# Fitting a nanobody to a strand and an acidic helical face

This site posed a mixed chemical problem. Acidic side chains and a strand's backbone offered polar partners, while tryptophan, leucine and valine offered nonpolar surface close by. A binder had to cover the greasy patches without leaving buried polar groups unpaired. The target was a bacterial protein, or one domain of it, with weak similarity to a toxin.

Target: MEFNWSDDKNNLLLELRNVCFEDVVTSISNGKLLNIEKNPSKNFDNQYCLVVEISHYVYVVPFIKDKDLFFLKTIFPSRKQTKKYLGG

Starting nanobody: QVQLQESGGGLVQAGGSLRLSCAASGYTFIPKYMAWYRQAPGKEREFVAAINKDGITRYADSVKGRFTISRDNAKNTVYLQMNSLKPEDTAVYYCAAGGKVRYRFYFYWGQGTQVTVSS

Predicted starting complex, target first:
């Protein structure tokens, strides 16, 4: 898998949410990719979400797939997904 | 070949301080993302702190306010200043470094350094 993202967005995520796209990729490399789901929020057929555990909490990472390239758009903390995968 | 070598670990009493260093060697490599992770016995490796090329830092909640990550780009070195150490900080601490080249993220791990915090 190949990954890219906006550096400006990455810096905003660090500042506002204390999380970055490198955390996503590092967690995937540590076996913490929980699921890949179709993005339910918009009518974009090529939009999907990574469901990833980072530091004992679950995040949803919308991305656009172009062949083997995954462009990561943002990172949302998810109470629902945390409860589903970690809370039991 | 890029290698990361941690140093500065050891035994310290609770409330004490240690400073870890991680130096890159073997290649002229200026990583855009540097981080510290730790692994206690019987636990999974967990994130501690990270710093990017612009100096923006991030910390795990468990260490925020007690640990400070910094970097010296001239020496290709990242540091972790650990203050107010607690027995639960006992772990092997791993340095990590990486960045994107085109569309590929490269990520390297160090060998680890032991930190032991006694009561």
């Amino acid at each position: 898998m190949e990954f890219n993202w906006s550096d400006d967005k990455n810096n905003l995520l660090l500042e506002l949410r204390n999380v970055c796209f490198e955390d996503v990729v590092t967690s995937i490399s540590n076996g913490k990719l929980l699921n890949i789901e179709k993005n339910p929020s918009k009518n974009f057929d090529n939009q999907y979400c990574l469901v990833v555990e980072i530091s004992h909490y679950v995040y949803v990472v919308p991305f656009i797939k172009d062949k083997d390239l995954f462009f990561l758009k943002t990172i949302f903390p998810s109470r629902k997904q945390t409860k589903k995968y970690l809370g039991g | 070949q890029v290698q990361l070598q941690e140093s500065g670990g050891g035994l310290v009493q609770a409330g004490g301080s240690l400073r870890l260093s991680c130096a890159a060697s073997g290649y002229t490599f200026i990583p855009k993302y540097m981080a510290w992770y730790r692994q206690a016995p019987g636990k999974e490796r967990e994130f501690v702190a990270a710093i990017n090329k612009d100096g923006i830092t991030r910390y795990a909640d468990s260490v925020k306010g007690r640990f400070t990550i910094s970097r010296d780009n001239a020496k290709n070195t990242v540091y972790l200043q650990m203050n107010s150490l607690k027995p639960e900080d006992t772990a092997v601490y791993y340095c990590a470094a990486g960045g994107k080249v085109r569309y590929r993220f490269y990520f390297y791990w160090g060998q680890g350094t032991q930190v032991t915090v006694s009561s």

All structures and binding changes came from computational prediction, not measurement. Numbering ran sequentially along each chain, without an antibody scheme. Each candidate carried edits to the incumbent, the best nanobody so far.

## CDR2 and CDR1 against the helices

The first candidate combined Ile56Thr, Arg58Gly, Tyr59Met and Lys100Ile. Ile56 had rested on target Asn11 and Leu14, while Arg58 lay across target Leu14, Asn18 and Val19 and formed a salt bridge with Asp23. Tyr59 had grazed target Asn18, and Lys100 had hydrogen-bonded to target Asn4 and leaned on Trp5. The predicted effect on binding was negative. No reliable pose emerged, but removing positive charges beside an acidic surface was a plausible cost.

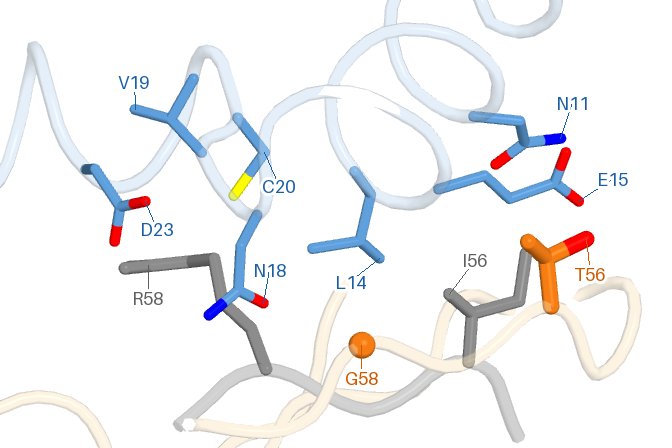
Arg58Gly and Ile56Thr near target Asn11, Leu14 and Asp23, with old side chains gray, new ones orange and target residues blue. Throughout, dashed lines are the polar contacts of just the one model drawn; the text goes by what most predictions agree on, which may be fewer bonds.

Tyr33Phe and Phe107Arg came next. Tyr33 had covered target Cys20 and Glu22 and hydrogen-bonded to Asp23, while Phe107 sat on target Thr26. So edited, the nanobody was predicted to bind less strongly. Its placement was uncertain, and the missing hydroxyl's effect could not be separated from the new charge's.

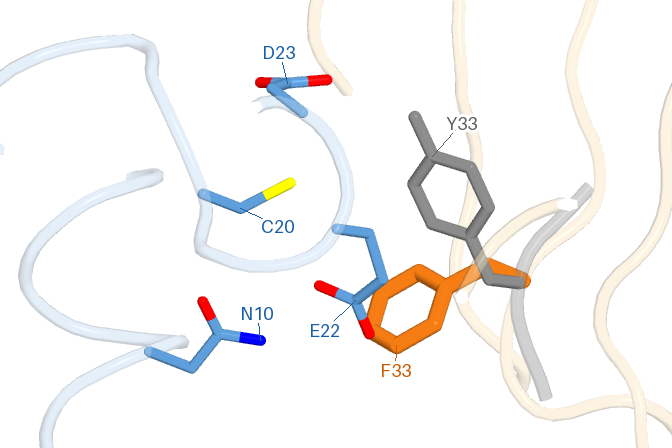
Tyr33Phe, overlaid on the incumbent's pose, near target Cys20, Glu22 and Asp23.

## CDR3 beside the strand

Lys100Leu and Phe105Ile changed neighbors of target Trp5; Phe105 had also touched target Glu22 and Val25. The target was expected to find this candidate a looser partner. No dependable contacts were modelled, though leucine's inability to reproduce lysine's side-chain hydrogen bonding may have mattered.

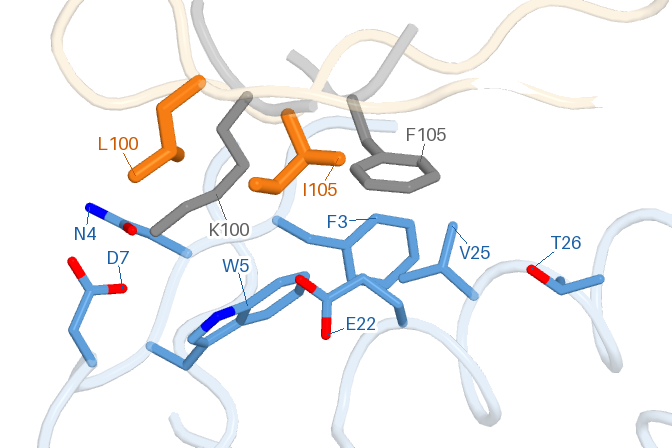
Phe105Ile and Lys100Leu near target Asn4, Trp5, Glu22 and Val25.

Lys100Glu replaced the same lysine, alongside Tyr103Ala. Tyr103 had paired backbones with target Phe3 and lain against Asn4 and Leu69. The computed effect was negative, with no settled pose. Glutamate may have been repelled by nearby target Asp7.

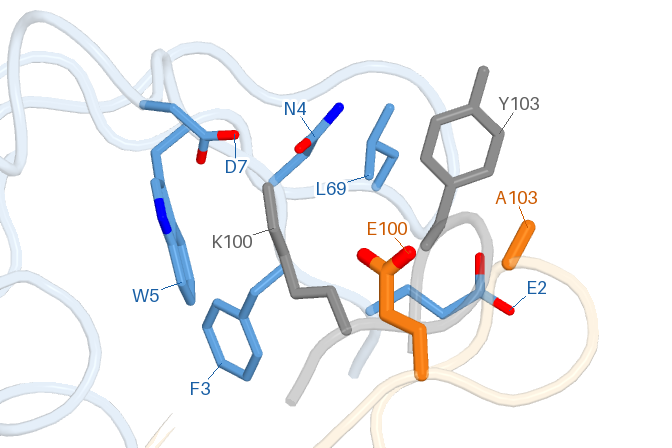
Tyr103Ala and Lys100Glu, overlaid on the incumbent's pose, near target Phe3, Asn4 and Asp7.

Another candidate joined Asn52Ser, Tyr59His, Tyr103Phe and Arg104Glu. Besides the tyrosine contacts already described, Asn52 had hydrogen-bonded to target Asn11, and Arg104 had formed a salt bridge with target Glu2. Predicted binding weakened, and the geometry was unresolved. Turning that bridge into a meeting of acids was one likely liability.

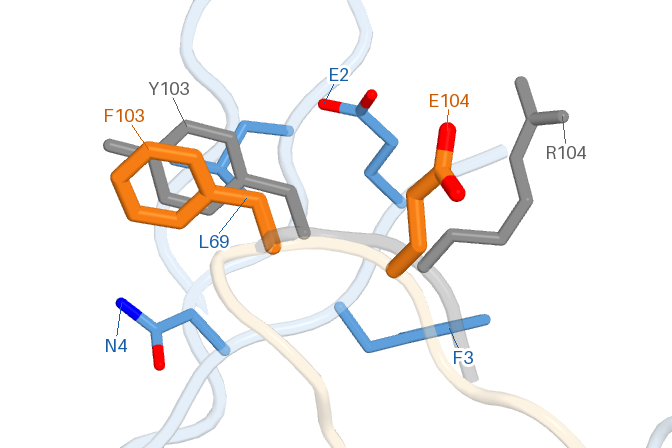
Tyr103Phe and Arg104Glu near target Glu2, Phe3, Asn4 and Leu69.

## Around the target's Glu22 and Asp23

Asp54Gln altered a residue that only brushed target Asn11, and Arg58Trp replaced the charged partner of target Asp23. The modelled result was a looser partner with no convincing pose. Tryptophan offered bulk but no charge, so it probably could not stand in for arginine.

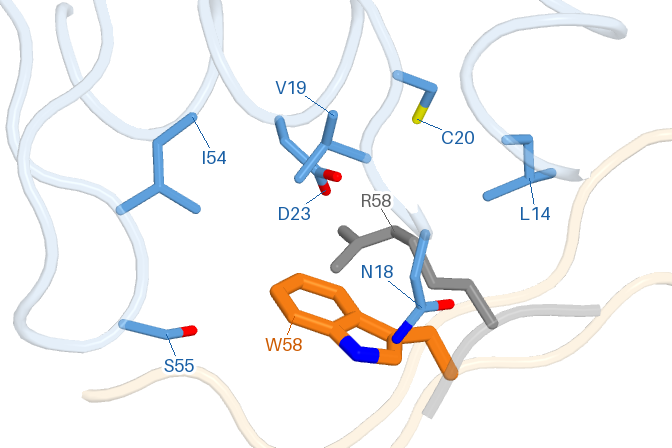
Arg58Trp near target Leu14, Asn18, Val19 and Asp23.

Tyr33Arg and Tyr103Asn removed the rings lying on target Cys20 and Leu69, respectively. Their predicted effect was negative. No trustworthy structure explained it, but adding a cation near target Glu22 and Asp23 was evidently not enough in this pairing.

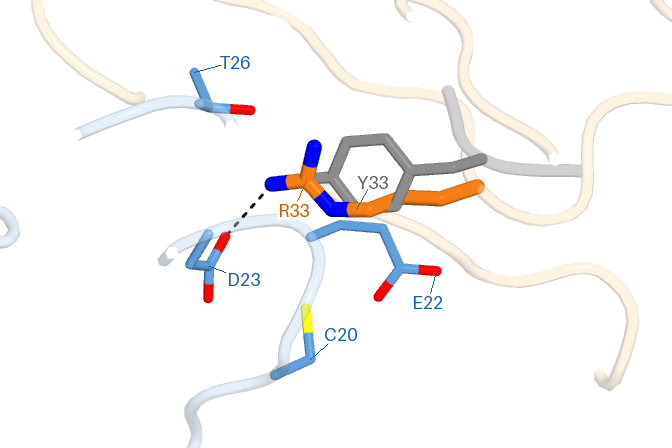
Tyr33Arg near target Cys20, Glu22, Asp23 and Thr26.

Tyr33Thr, Ile56Trp, Lys100Phe and Phe105Ser together changed residues that had touched target Cys20, Leu14, Asn4 and Val25, respectively. This candidate was computed to bind less strongly. With scattered edits and no credible pose, no single cause could be assigned.

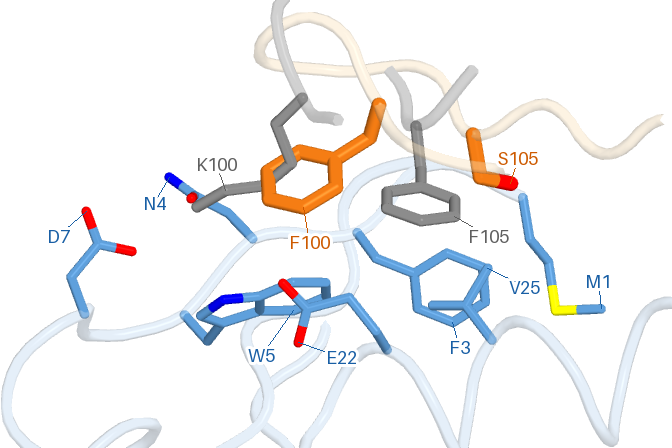
Phe105Ser and Lys100Phe near target Phe3, Asn4, Trp5 and Val25.

Phe105Ser and Phe107Leu, still made on the starting nanobody, replaced the ring against target Trp5, Glu22 and Val25 and the ring on target Thr26. The target was predicted to find this a far tighter partner, and it became the incumbent.

Ser105 paired backbones with target Phe3, made a further hydrogen bond to that backbone, and nestled against Phe3 and Trp5. Leu107 reached target Val25 as well as Thr26. Elsewhere, binder Lys32 gained a salt bridge with target Asp7, and binder Tyr37 gained a hydrogen bond to target Thr26 and contact with Asn30. The smaller side chains may have let CDR3 settle against the strand, with leucine covering the valine that Phe105 had left. Neither edit was tested alone, so the gain belonged to the pair.

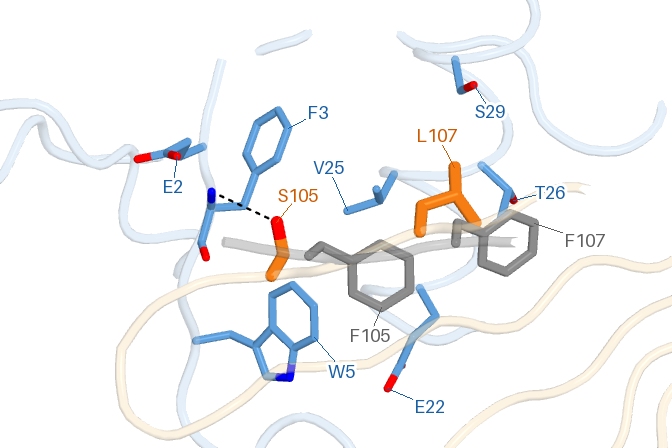
Phe105Ser and Phe107Leu near target Phe3, Trp5, Val25 and Thr26.

## From the target's Trp5 to Leu14

Ile56Leu, Gly98Lys, Lys100Leu and Ser105Val were tried on this new incumbent. Ile56 had touched target Leu14, Gly98 had skimmed target Glu22, and Ser105 had held the strand. Lys100 had bonded to target Asn4, the Trp5 backbone and the Asp7 carboxylate. The predicted effect was strongly negative, leaving no reliable pose. Nonpolar side chains at 100 and 105 plausibly dismantled part of the polar network.

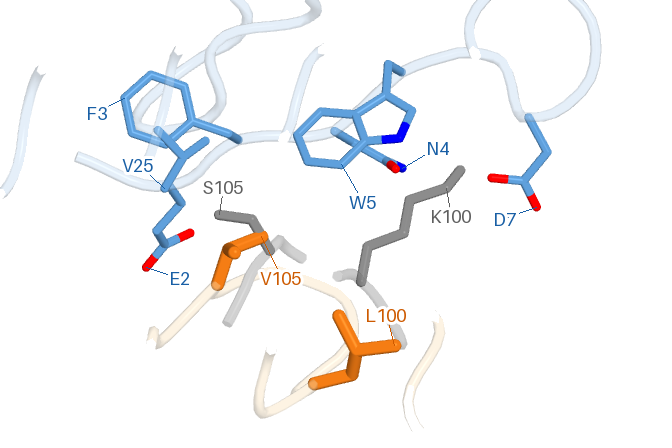
Ser105Val and Lys100Leu near target Phe3, Asn4, Trp5 and Asp7.

Ile30Ser, Tyr33Arg, Gly99Ser and Tyr103Gly followed. Tyr33 had engaged target Cys20, Glu22, Asp23 and Thr26. Ile30 had no stable contact, Gly99 grazed target Trp5 and Glu22, and Tyr103 by then only brushed target Phe3, Asn4 and Leu69. The nanobody was expected to bind much less strongly. Its pose was undetermined, but losing the well-seated Tyr33 ring was a reasonable suspect.

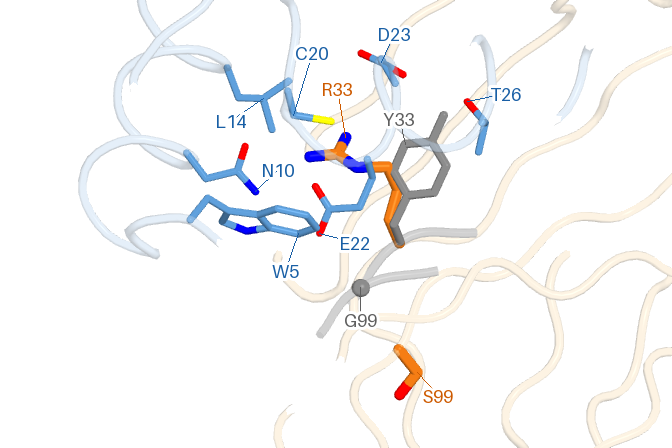
Tyr33Arg and Gly99Ser, overlaid on the incumbent's pose, near target Trp5, Cys20, Glu22 and Asp23.

The next candidate carried Lys53Ser, Asp54Asn, Ile56Leu and Tyr103Gly. Lys53 and Asp54 had lacked lasting contacts, Ile56 had rested on target Leu14, and Tyr103 had skimmed the strand. It was modelled as a tighter partner, and all four edits were carried forward.

Leu56 extended across target Leu14 and Glu15, Ser53 and Asn54 lightly touched target Asn11, and the Gly103 backbone hydrogen-bonded to target Asn4. Binder Ser105 also bonded to that asparagine, while binder Leu107 and Trp109 reached target Glu22 and Thr26, respectively. The binder gave up its Lys32 salt bridge and its Tyr33 and Tyr37 hydrogen bonds. Glycine's flexibility and leucine's different branching may have improved the fit enough to compensate, although no edit was isolated.

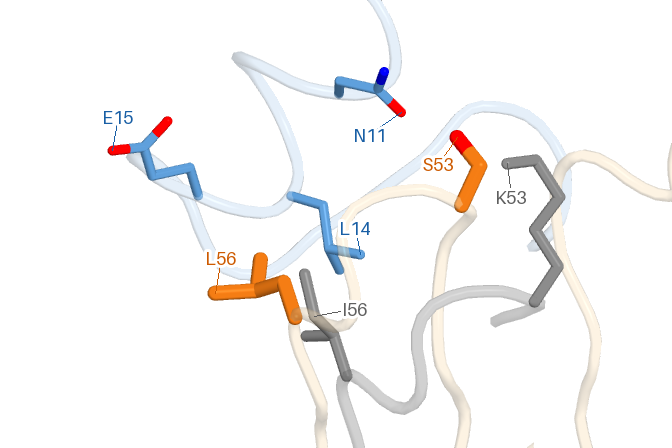
Ile56Leu and Lys53Ser near target Asn11, Leu14 and Glu15.

## The loop flanks and salt bridges

Phe29Ser and Pro31Ile changed CDR1 residues with no persistent hold on the target. The computed effect on binding was negative. The replacements made no lasting contact either, so contacts did not explain the result; altered loop shape was one possibility.

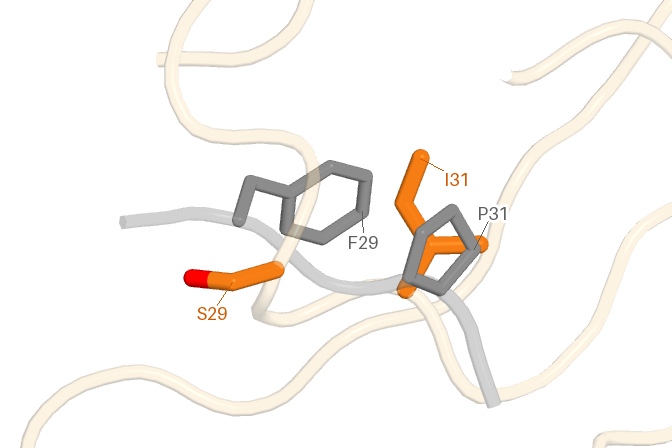
Phe29Ser and Pro31Ile, with no target residue close enough to draw.

Lys32His, Arg58Ile, Gly98Asn and Arg104Phe arrived together. Binder Lys32 had leaned on target Asp7, and Gly98 had grazed target Glu22. Arg58 had bridged to target Asp23, bonded to the Asn18 backbone and covered Leu14, while Arg104 bridged to target Glu2 and touched Leu69. Predicted binding fell sharply, and no clear pose remained. Removing the arginines probably left their acidic partners uncompensated.

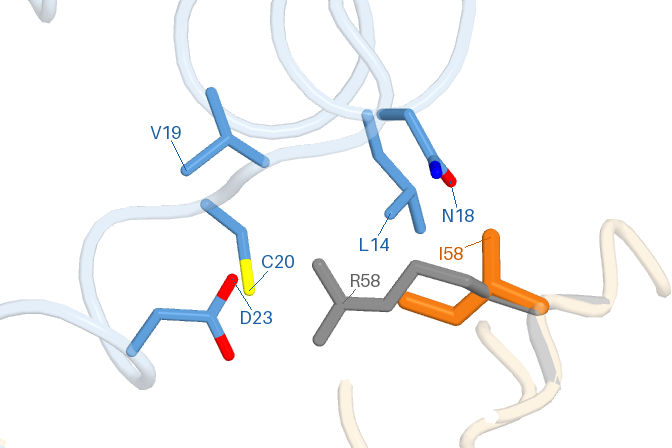
Arg58Ile, overlaid on the incumbent's pose, near target Leu14, Asn18 and Asp23.

Phe29Ser was also paired with Ile30Ser, again at positions without stable target contacts. The target was expected to find this candidate a looser partner. Neither serine engaged it consistently, so the cost was presumably indirect, perhaps through lost hydrophobic support for CDR1.

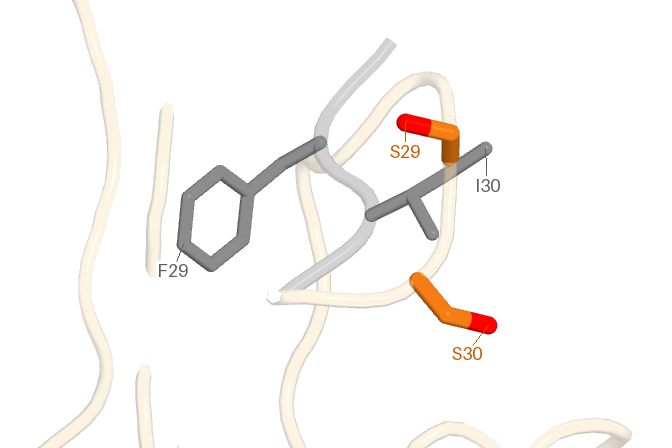
Phe29Ser and Ile30Ser, with the incumbent overlaid on the new pose and no target residue close enough to draw.

Val101Ile and Tyr106Gly edited CDR3, where Val101 had no regular contact and Tyr106 had hydrogen-bonded to target Glu2. The predicted effect was strongly negative. Ile101 remained uninvolved, and Gly106 merely brushed target Trp5. The lost hydrogen bond, or added flexibility beside binder Ser105, could have been responsible.

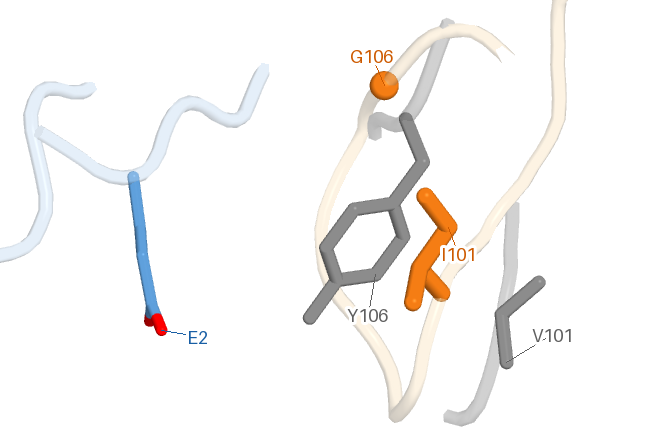
Tyr106Gly and Val101Ile, shown with target Glu2.

## The whole interface

The best design carried Lys53Ser, Asp54Asn, Ile56Leu, Tyr103Gly, Phe105Ser and Phe107Leu. It was predicted to bind far better than the start, with moderate confidence in its modelled interface.

Final nanobody: QVQLQESGGGLVQAGGSLRLSCAASGYTFIPKYMAWYRQAPGKEREFVAAINSNGLTRYADSVKGRFTISRDNAKNTVYLQMNSLKPEDTAVYYCAAGGKVRGRSYLYWGQGTQVTVSS

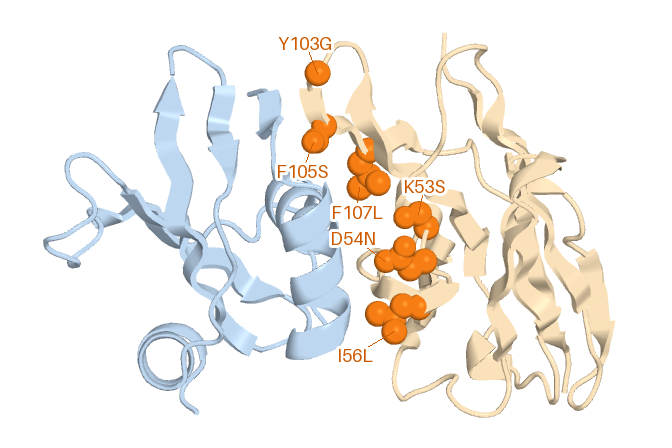
The final complex, with the target pale blue, the binder pale orange and side chains that differ from the start as orange spheres.

The predictions favored a CDR3 that hydrogen-bonded along target Phe3, Asn4 and Trp5, using a long, charged Lys100, a flexible Gly103 and a small, polar Ser105. They favored leucines at binder positions 56 and 107 against the helices, and a tyrosine at 33 over target Cys20 and Glu22. Target Asp23 was best met by binder Arg58, and target Glu2 by binder Arg104 and Tyr106. In the framework, Tyr37 and Trp109 covered target Thr26, and Glu44 paired with target Lys32.

The predictions disfavored candidates that removed positive charge at binder positions 58, 100 or 104, put a branched nonpolar residue at 105, or replaced Tyr33, Tyr106 or the noncontacting Phe29. Because edits always came in groups, these preferences were firmer for combinations than for any single residue.